The starting design is a 126-residue nanobody that sits against an acidic helix, the loop after it and nearby strands of its target, a putative pterin-4-alpha-carbinolamine dehydratase from Modestobacter. All structures here are computed models, and all binding outcomes are predictions drawn from them, not measurements.

Target sequence: MARRILLNPDELSDALEELPEWAGDVHGIHRRVKGIDFRSAARCVTALADVAEELDHHPDVEISYGNLTVHLITHSVDGVTELDVEFARRADVHLDDAGETA

Starting nanobody: QVQLVESGGGLVQAGDSLRLSCAASGRTFDRAAMGWFRQALGKEREFVAVISWRGRNTYYTDSVKGRFTISRDNAKNTVYLQMNSLKPEDTAVYYCARLEPGIAVREPEREDFDYWGQGTQVTVSS

Predicted starting complex, target first:
Amino acid sequence: MARRILLNPDELSDALEELPEWAGDVHGIHRRVKGIDFRSAARCVTALADVAEELDHHPDVEISYGNLTVHLITHSVDGVTELDVEFARRADVHLDDAGETA
Amino acid sequence: QVQLVESGGGLVQAGDSLRLSCAASGRTFDRAAMGWFRQALGKEREFVAVISWRGRNTYYTDSVKGRFTISRDNAKNTVYLQMNSLKPEDTAVYYCARLEPGIAVREPEREDFDYWGQGTQVTVSS
């Protein structure tokens, strides 16, 4: 089970090797899905809500002008943790699906 | 100073192979993904390939898939582009570039690269 333990830059770099769609640094990571209509983005966010409930951990989400962007940081420790990486891994399933409908 | 220096270009026949090298000095390779771009005469510089810093992820433009292979040797601070089955349309100046740290490796844009080499010419005659 992933915990709210801060990643150092080397650990994050290794984690991002497994998450090639994600960008950022120890202060936050994000993934953007381009060319997605608003309804498809909303459906994707609903699916991400299930992930958020499972992990008791919630992303910051933006839907704007054909983009869906998911941002991850653990605010309580002001940094990217193993829990953010686990969220990103699970989120990719839904974000990949959403990107196909764009 | 931080510099990228390409080598291995030249004049070859269609169907031949070439291996390009890109040597980095300084801190250029510090956990950075690296890429190759090319610019044919009268055209904009276009993406060819990118490799993540650990080498697990590689991506290619469609026209070179199956013919070109990007690789890296981090102990030597060197990135390679193996170009097989070369075609006249591969004729271009090839540039090595560093992807700005923290940018996603999948589908990077030209503007996401922060250091560039001076290029090496590859000419493929028919």
């Amino acid at each position: 089970m992933a915990r709210r333990i801060l990643l150092n830059p080397d650990e994050l770099s290794d984690a991002l090797e497994e998450l090639p769609e994600w960008a950022g640094d120890v202060h936050g990571i994000h993934r953007r899905v381009k060319g997605i209509d608003f309804r498809s983005a909303a459906r994707c966010v609903t699916a991400l809500a299930d992930v958020a409930e499972e992990l008791d951990h919630h992303p910051d989400v933006e839907i704007s002008y054909g983009n869906l962007t998911v941002h991850l940081i653990t605010h309580s420790v002001d940094g990217v943790t193993e829990l953010d990486v686990e969220f990103a891994r699970r989120a990719d399933v839904h974000l990949d699906d959403a990107g196909e409908t764009a | 100073q931080v510099q990228l220096v390409e080598s291995g270009g030249g004049l070859v026949q269609a169907g031949d192979s070439l291996r390009l090298s890109c040597a980095a000095s300084g801190r250029t390779f510090d956990r950075a993904a690296m890429g190759w771009f090319r610019q044919a005469l009268g055209k904009e510089r276009e993406f060819v390939a990118v490799i993540s810093w650990r080498g697990r992820n590689t991506y290619y433009t469609d026209s070179v898939k199956g013919r070109f292979t990007i690789s890296r040797d981090n102990a030597k601070n060197t990135v390679y582009l193996q170009m097989n089955s070369l075609k006249p349309e591969d004729t271009a100046v090839y540039y090595c570039a560093r992807l700005e740290p923290g940018i996603a490796v999948r589908e990077p844009e030209r503007e996401d690269f922060d250091y560039w080499g001076q290029g090496t010419q590859v000419t493929v005659s028919s």

Numbering is sequential along each chain, not by an antibody scheme. The binder's CDR2 loop gathers around target Glu17 and forms salt bridges with target Asp14 and Glu18, while Arg31 in CDR1 pairs with target Asp10. CDR3 runs along target Pro20 and Glu21 and reaches target Lys34. Mutations are always in the binder, and each mutant is made from the parent, the best design so far.

## Mutant 1

Problem: Does Asn57Asp make the nanobody bind better?

Solution: No, it is predicted to bind worse. Binder Asn57 hydrogen-bonds to the backbone of target Glu17 and rests against target Pro20. The mutant cannot be placed reliably, but aspartate lacks the amide's hydrogen-bond donor and brings negative charge to an acidic patch, either of which may hurt.

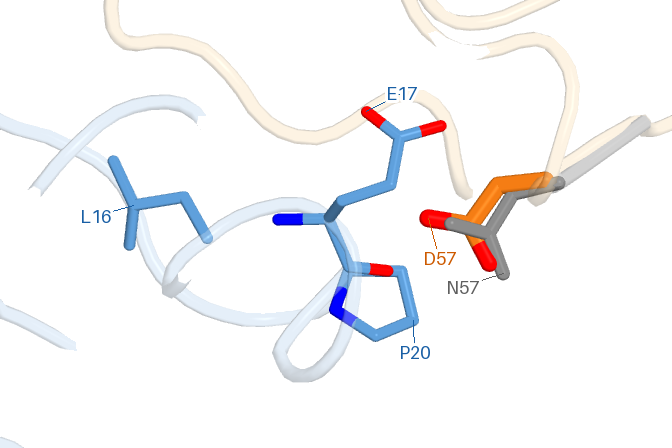
Asn57Asp is overlaid on the parent's pose, with the old side chain gray, the new one orange and target Leu16, Glu17 and Pro20 blue. Each close-up shows one of several predicted models, with close polar atoms joined by dashes; the description keeps to bonds found in a majority of the models.

## Mutant 2

Problem: Imagine the parent with only Gly55Thr and Arg106Gly added. How would its affinity compare?

Solution: Predicted affinity is lower. Binder Gly55 makes a backbone hydrogen bond to target Glu17, while binder Arg106 bonds to the backbone of target Pro20 and pairs with target Glu21. No dependable pose emerges. Stripping the side chain from position 106 may be costly, but the two effects cannot be separated.

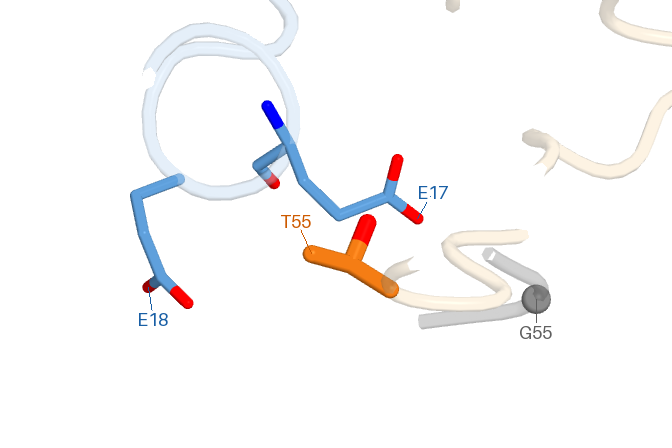
Gly55Thr is overlaid on the parent's pose beside target Glu17 and Glu18.

## Mutant 3

Problem: How should Ala104Met rank against the parent in binding?

Solution: Below it, by prediction. Binder Ala104 tucks against target Glu21 and Ala23. The mutant's placement is uncertain, perhaps because a long methionine does not fit where a methyl group does.

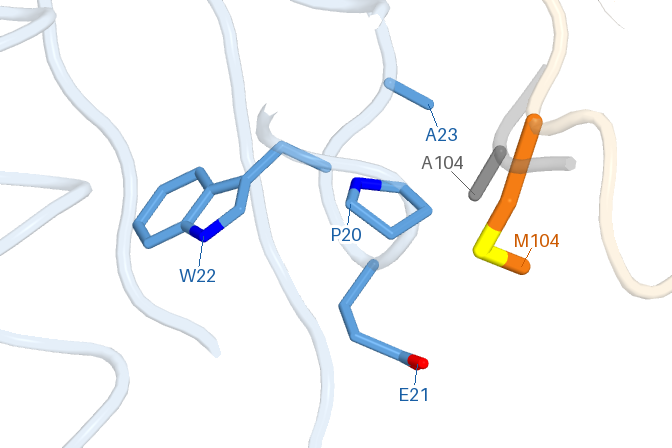
Ala104Met is shown with target Pro20, Glu21, Trp22 and Ala23.

## Mutant 4

Problem: What is Tyr59Leu likely to do to binding?

Solution: It is expected to diminish it. Binder Tyr59 lies against target Pro20, and the mutant has no well-defined pose. Aromatic rings pair well with proline, so branched leucine may be a poorer partner.

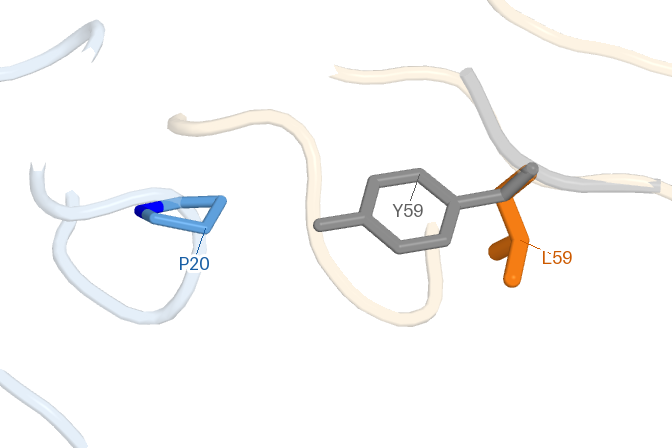
Tyr59Leu is overlaid on the parent's pose beside target Pro20.

## Mutant 5

Problem: Will the target be bound less tightly after Ser52Tyr and Ile103Glu?

Solution: Yes, less tightly, according to the prediction. Binder Ser52 hydrogen-bonds to target Glu17, while binder Ile103 only grazes target Ala23. The new contacts are uncertain. Tyrosine could crowd the serine's site, or glutamate could be repelled by the acidic surface.

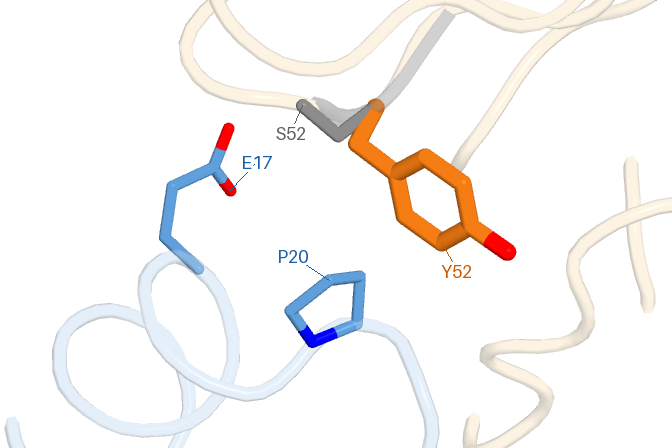
Ser52Tyr is overlaid on the parent's pose beside target Glu17 and Pro20.

## Mutant 6

Problem: Explain whether Asn57Ser gains or loses affinity.

Solution: It loses predicted affinity and yields no trustworthy pose. Serine is neutral, so charge cannot be the whole story at this position. It may be too short to reproduce asparagine's contacts with the target's Glu17 backbone and Pro20.

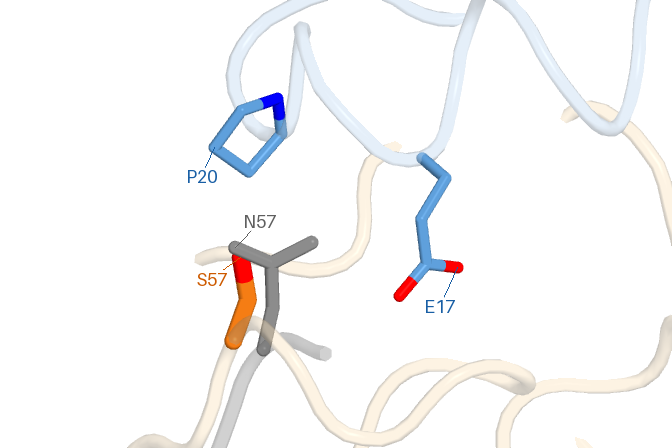
Asn57Ser is shown with target Glu17 and Pro20.

## Mutant 7

Problem: Does Trp53Tyr make the nanobody bind better?

Solution: Yes, predicted binding goes up, and this mutant becomes the parent. Tryptophan hydrogen-bonds to target Ser13, whereas tyrosine packs against it and makes a backbone hydrogen bond to target Glu17.

Nearby, binder Arg31 now touches target Pro9, and binder Arg54 gains a salt bridge and a hydrogen bond with target Asp10. In exchange, binder Gly102 and Ala104 lose contacts with target Gly24 and Ala23, respectively. The smaller ring may let the binder settle better against the helix.

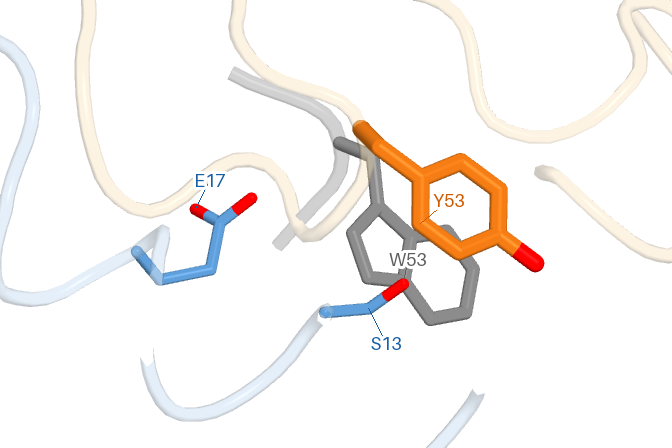
Trp53Tyr is shown with target Ser13 and Glu17.

## Mutant 8

Problem: Imagine a binder differing from the parent only by Arg54Lys and Ile103Val. How would its affinity compare?

Solution: Its computed affinity is higher, and both mutations carry forward. Lysine keeps the salt bridges to target Asp10 and Asp14 and the contacts with target Ser13 and Glu17, losing only a hydrogen bond to the Asp10 backbone. Valine, like isoleucine, just brushes target Ala23. These contacts do not explain the gain, and neither mutation can be credited alone.

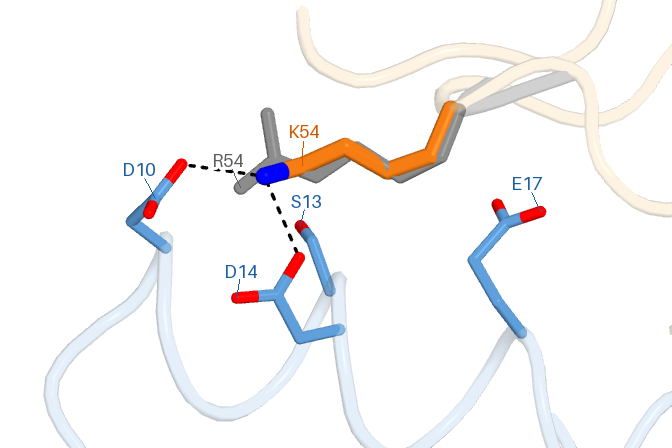
Arg54Lys is shown with target Asp10, Ser13, Asp14 and Glu17.

## Mutant 9

Problem: How should Asn57Lys rank against the parent?

Solution: Far below it in predicted binding. Positive charge might seem to suit an acidic target, yet no convincing pose results. Lysine probably cannot replace the short amide's fit against the target's Glu17 backbone and Pro20.

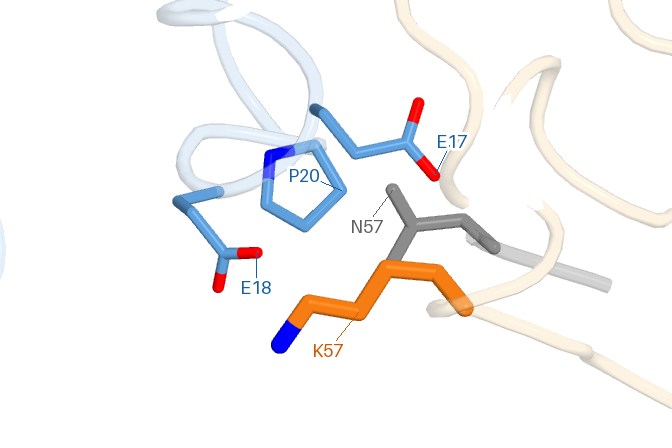
Asn57Lys is shown with target Glu17, Glu18 and Pro20.

## Mutant 10

Problem: What are Asn57Lys and Val105Leu together likely to do to binding?

Solution: They are predicted to diminish it greatly. Lysine lies along target Glu17 and Glu18 and forms a salt bridge with the latter, but asparagine's hydrogen bond and proline contact are gone. Leucine keeps valine's packing against target Pro20 and adds a backbone hydrogen bond to it. Binder Tyr59 also packs against that proline, while binder Tyr53 comes away from target Ser13. The new contacts apparently cannot make up for those lost.

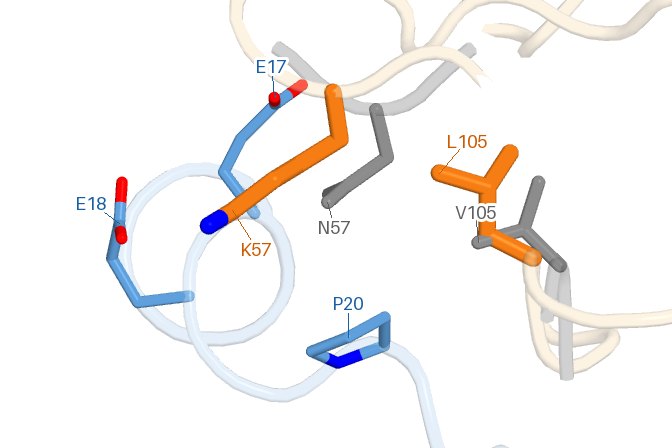
Asn57Lys and Val105Leu are shown with target Glu17, Glu18 and Pro20.

## Mutant 11

Problem: Will the target be bound less tightly after Tyr59Phe and Val105Tyr?

Solution: Yes, modelled binding is much weaker. Phenylalanine packs against target Pro20, which binder Tyr59 only skims in this parent. Binder Tyr105 keeps valine's contact with the proline and adds hydrogen bonds to the target backbone at Leu16, Glu17 and Pro20. Binder Asn57, however, loses its proline contact. Crowding is possible, but the contacts do not clearly explain so large a drop.

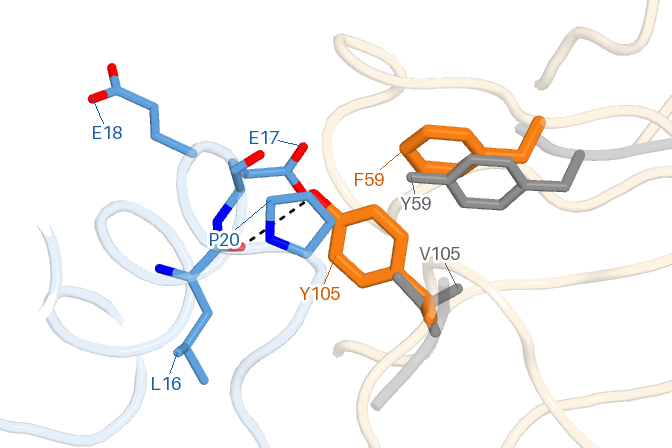
Val105Tyr and Tyr59Phe are shown with target Leu16, Glu17, Glu18 and Pro20.

## Mutant 12

Problem: Explain whether the mutant with Arg106Thr and Pro108Arg gains or loses affinity.

Solution: It gains predicted affinity and becomes the parent. Position 106 gives up a salt bridge to target Glu21 and a backbone hydrogen bond to target Pro20, but threonine packs against both and hydrogen-bonds to the glutamate. Neither residue at 108 contacts the target steadily, and the salt bridge to target Lys34 passes from binder Glu109 to Glu107. Compact threonine may suit the target loop, or removing proline may let CDR3 rearrange.

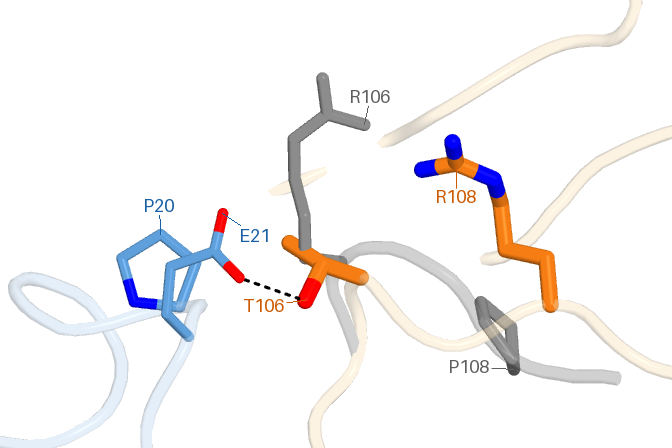
Arg106Thr and Pro108Arg are shown with target Pro20 and Glu21.

## Mutant 13

Problem: Do Arg31Asp and Glu107Leu make the nanobody bind better?

Solution: No, it is predicted to bind worse. Binder Arg31 touches target Pro9 and pairs with target Asp10, whereas aspartate holds no lasting contact. Binder Glu107 pairs with target Lys34, which leucine hardly reaches. Either lost salt bridge, or both, could explain the decline.

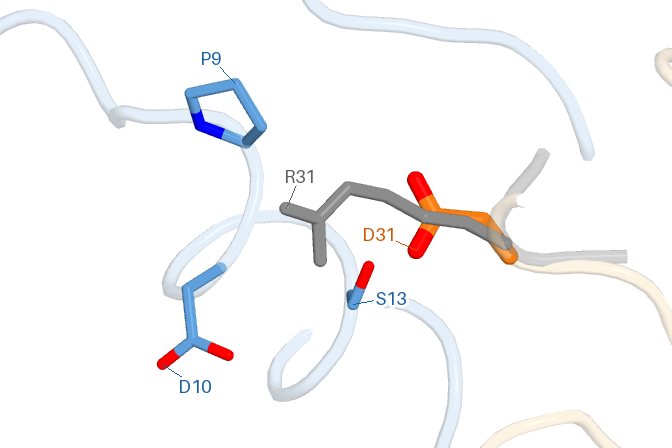
Arg31Asp is shown with target Pro9, Asp10 and Ser13.

## Mutant 14

Problem: Imagine the parent changed only by Tyr53Arg and Gly55Gln. How would its affinity compare?

Solution: Expected affinity is far lower. Binder Tyr53 rests on target Ser13, and binder Gly55 lightly touches target Glu17. With no reliable pose for the mutant, the cause is unclear, although losing the ring or adding two long side chains could unsettle CDR2.

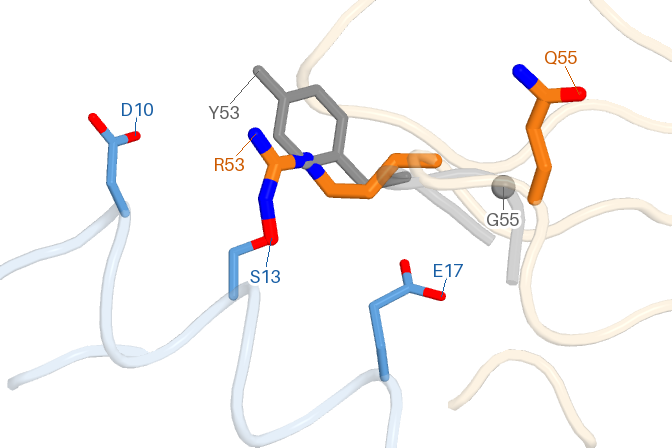
Tyr53Arg and Gly55Gln are shown with target Asp10, Ser13 and Glu17.

## Mutant 15

Problem: How should the mutant with Ser52Asn and Ala104Leu rank against the parent?

Solution: The prediction puts it far below. Binder Ser52 hydrogen-bonds to target Glu17, and binder Ala104 sits against target Glu21. The mutant cannot be positioned with confidence. Both side chains grow, and the earlier losses involving Ser52Tyr and Ala104Met also suggest limited room, though position 52 is never changed alone.

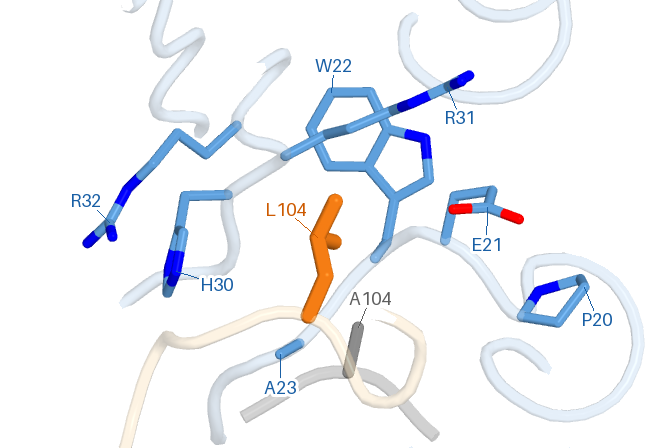
Ala104Leu is shown with the target's Pro20, Glu21, Trp22, Ala23, His30, Arg31 and Arg32.

## Mutant 16

Problem: What is Gly55Ser likely to do to binding?

Solution: Likely nothing: predicted binding is about the same, so the parent stays. Glycine and serine both make only marginal contact with target Glu17, suggesting that a small side chain fits here but adds little.

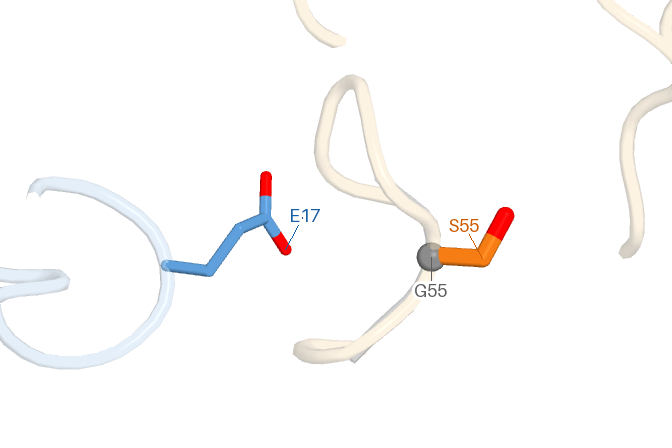
Gly55Ser is shown with target Glu17.

## The best design

Mutant 12 is the best overall, with predicted binding far better than the start and a confidently modelled interface. It carries Trp53Tyr, Arg54Lys, Ile103Val, Arg106Thr and Pro108Arg.

Final sequence: QVQLVESGGGLVQAGDSLRLSCAASGRTFDRAAMGWFRQALGKEREFVAVISYKGRNTYYTDSVKGRFTISRDNAKNTVYLQMNSLKPEDTAVYYCARLEPGVAVTEREREDFDYWGQGTQVTVSS

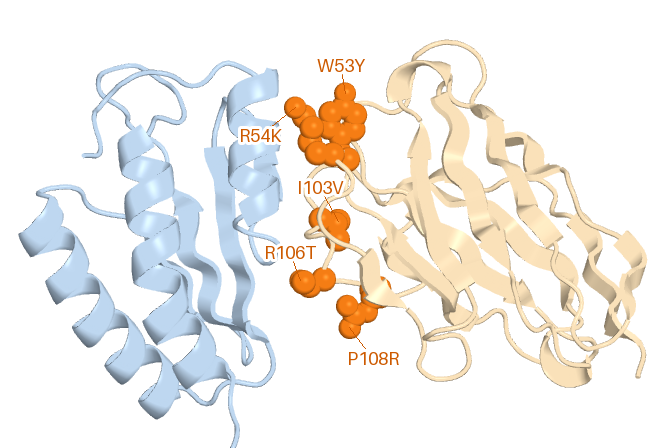
The whole final complex is shown with the target pale blue, the binder pale orange and side chains that differ from the start as orange spheres.

## What this target wants

Along the target's acidic helix, the predictions favor positive side chains at binder positions 31, 54 and 56, paired with target Asp10, Asp14 and Glu18, respectively. They also favor tyrosine at 53 against target Ser13, and short, neutral hydrogen-bonding residues, binder Ser52 and Asn57, at target Glu17.

Along the target's Pro20 and Glu21, they favor compact binder residues: Ala104, Val105 and Thr106. Beyond these, binder Gly102 makes a backbone hydrogen bond to target His30, and binder Glu107 supplies a negative partner for target Lys34.

The predictions argue most clearly against replacing binder Asn57, where aspartate, serine and lysine all lose. They also disfavor bulk at 104 and leucine at 59. Paired mutations suggest, less firmly, avoiding larger residues at 52 and 105 and keeping the outer salt bridges. Extra contacts alone do not secure better predicted binding when the fit around target Glu17 and Pro20 is disturbed.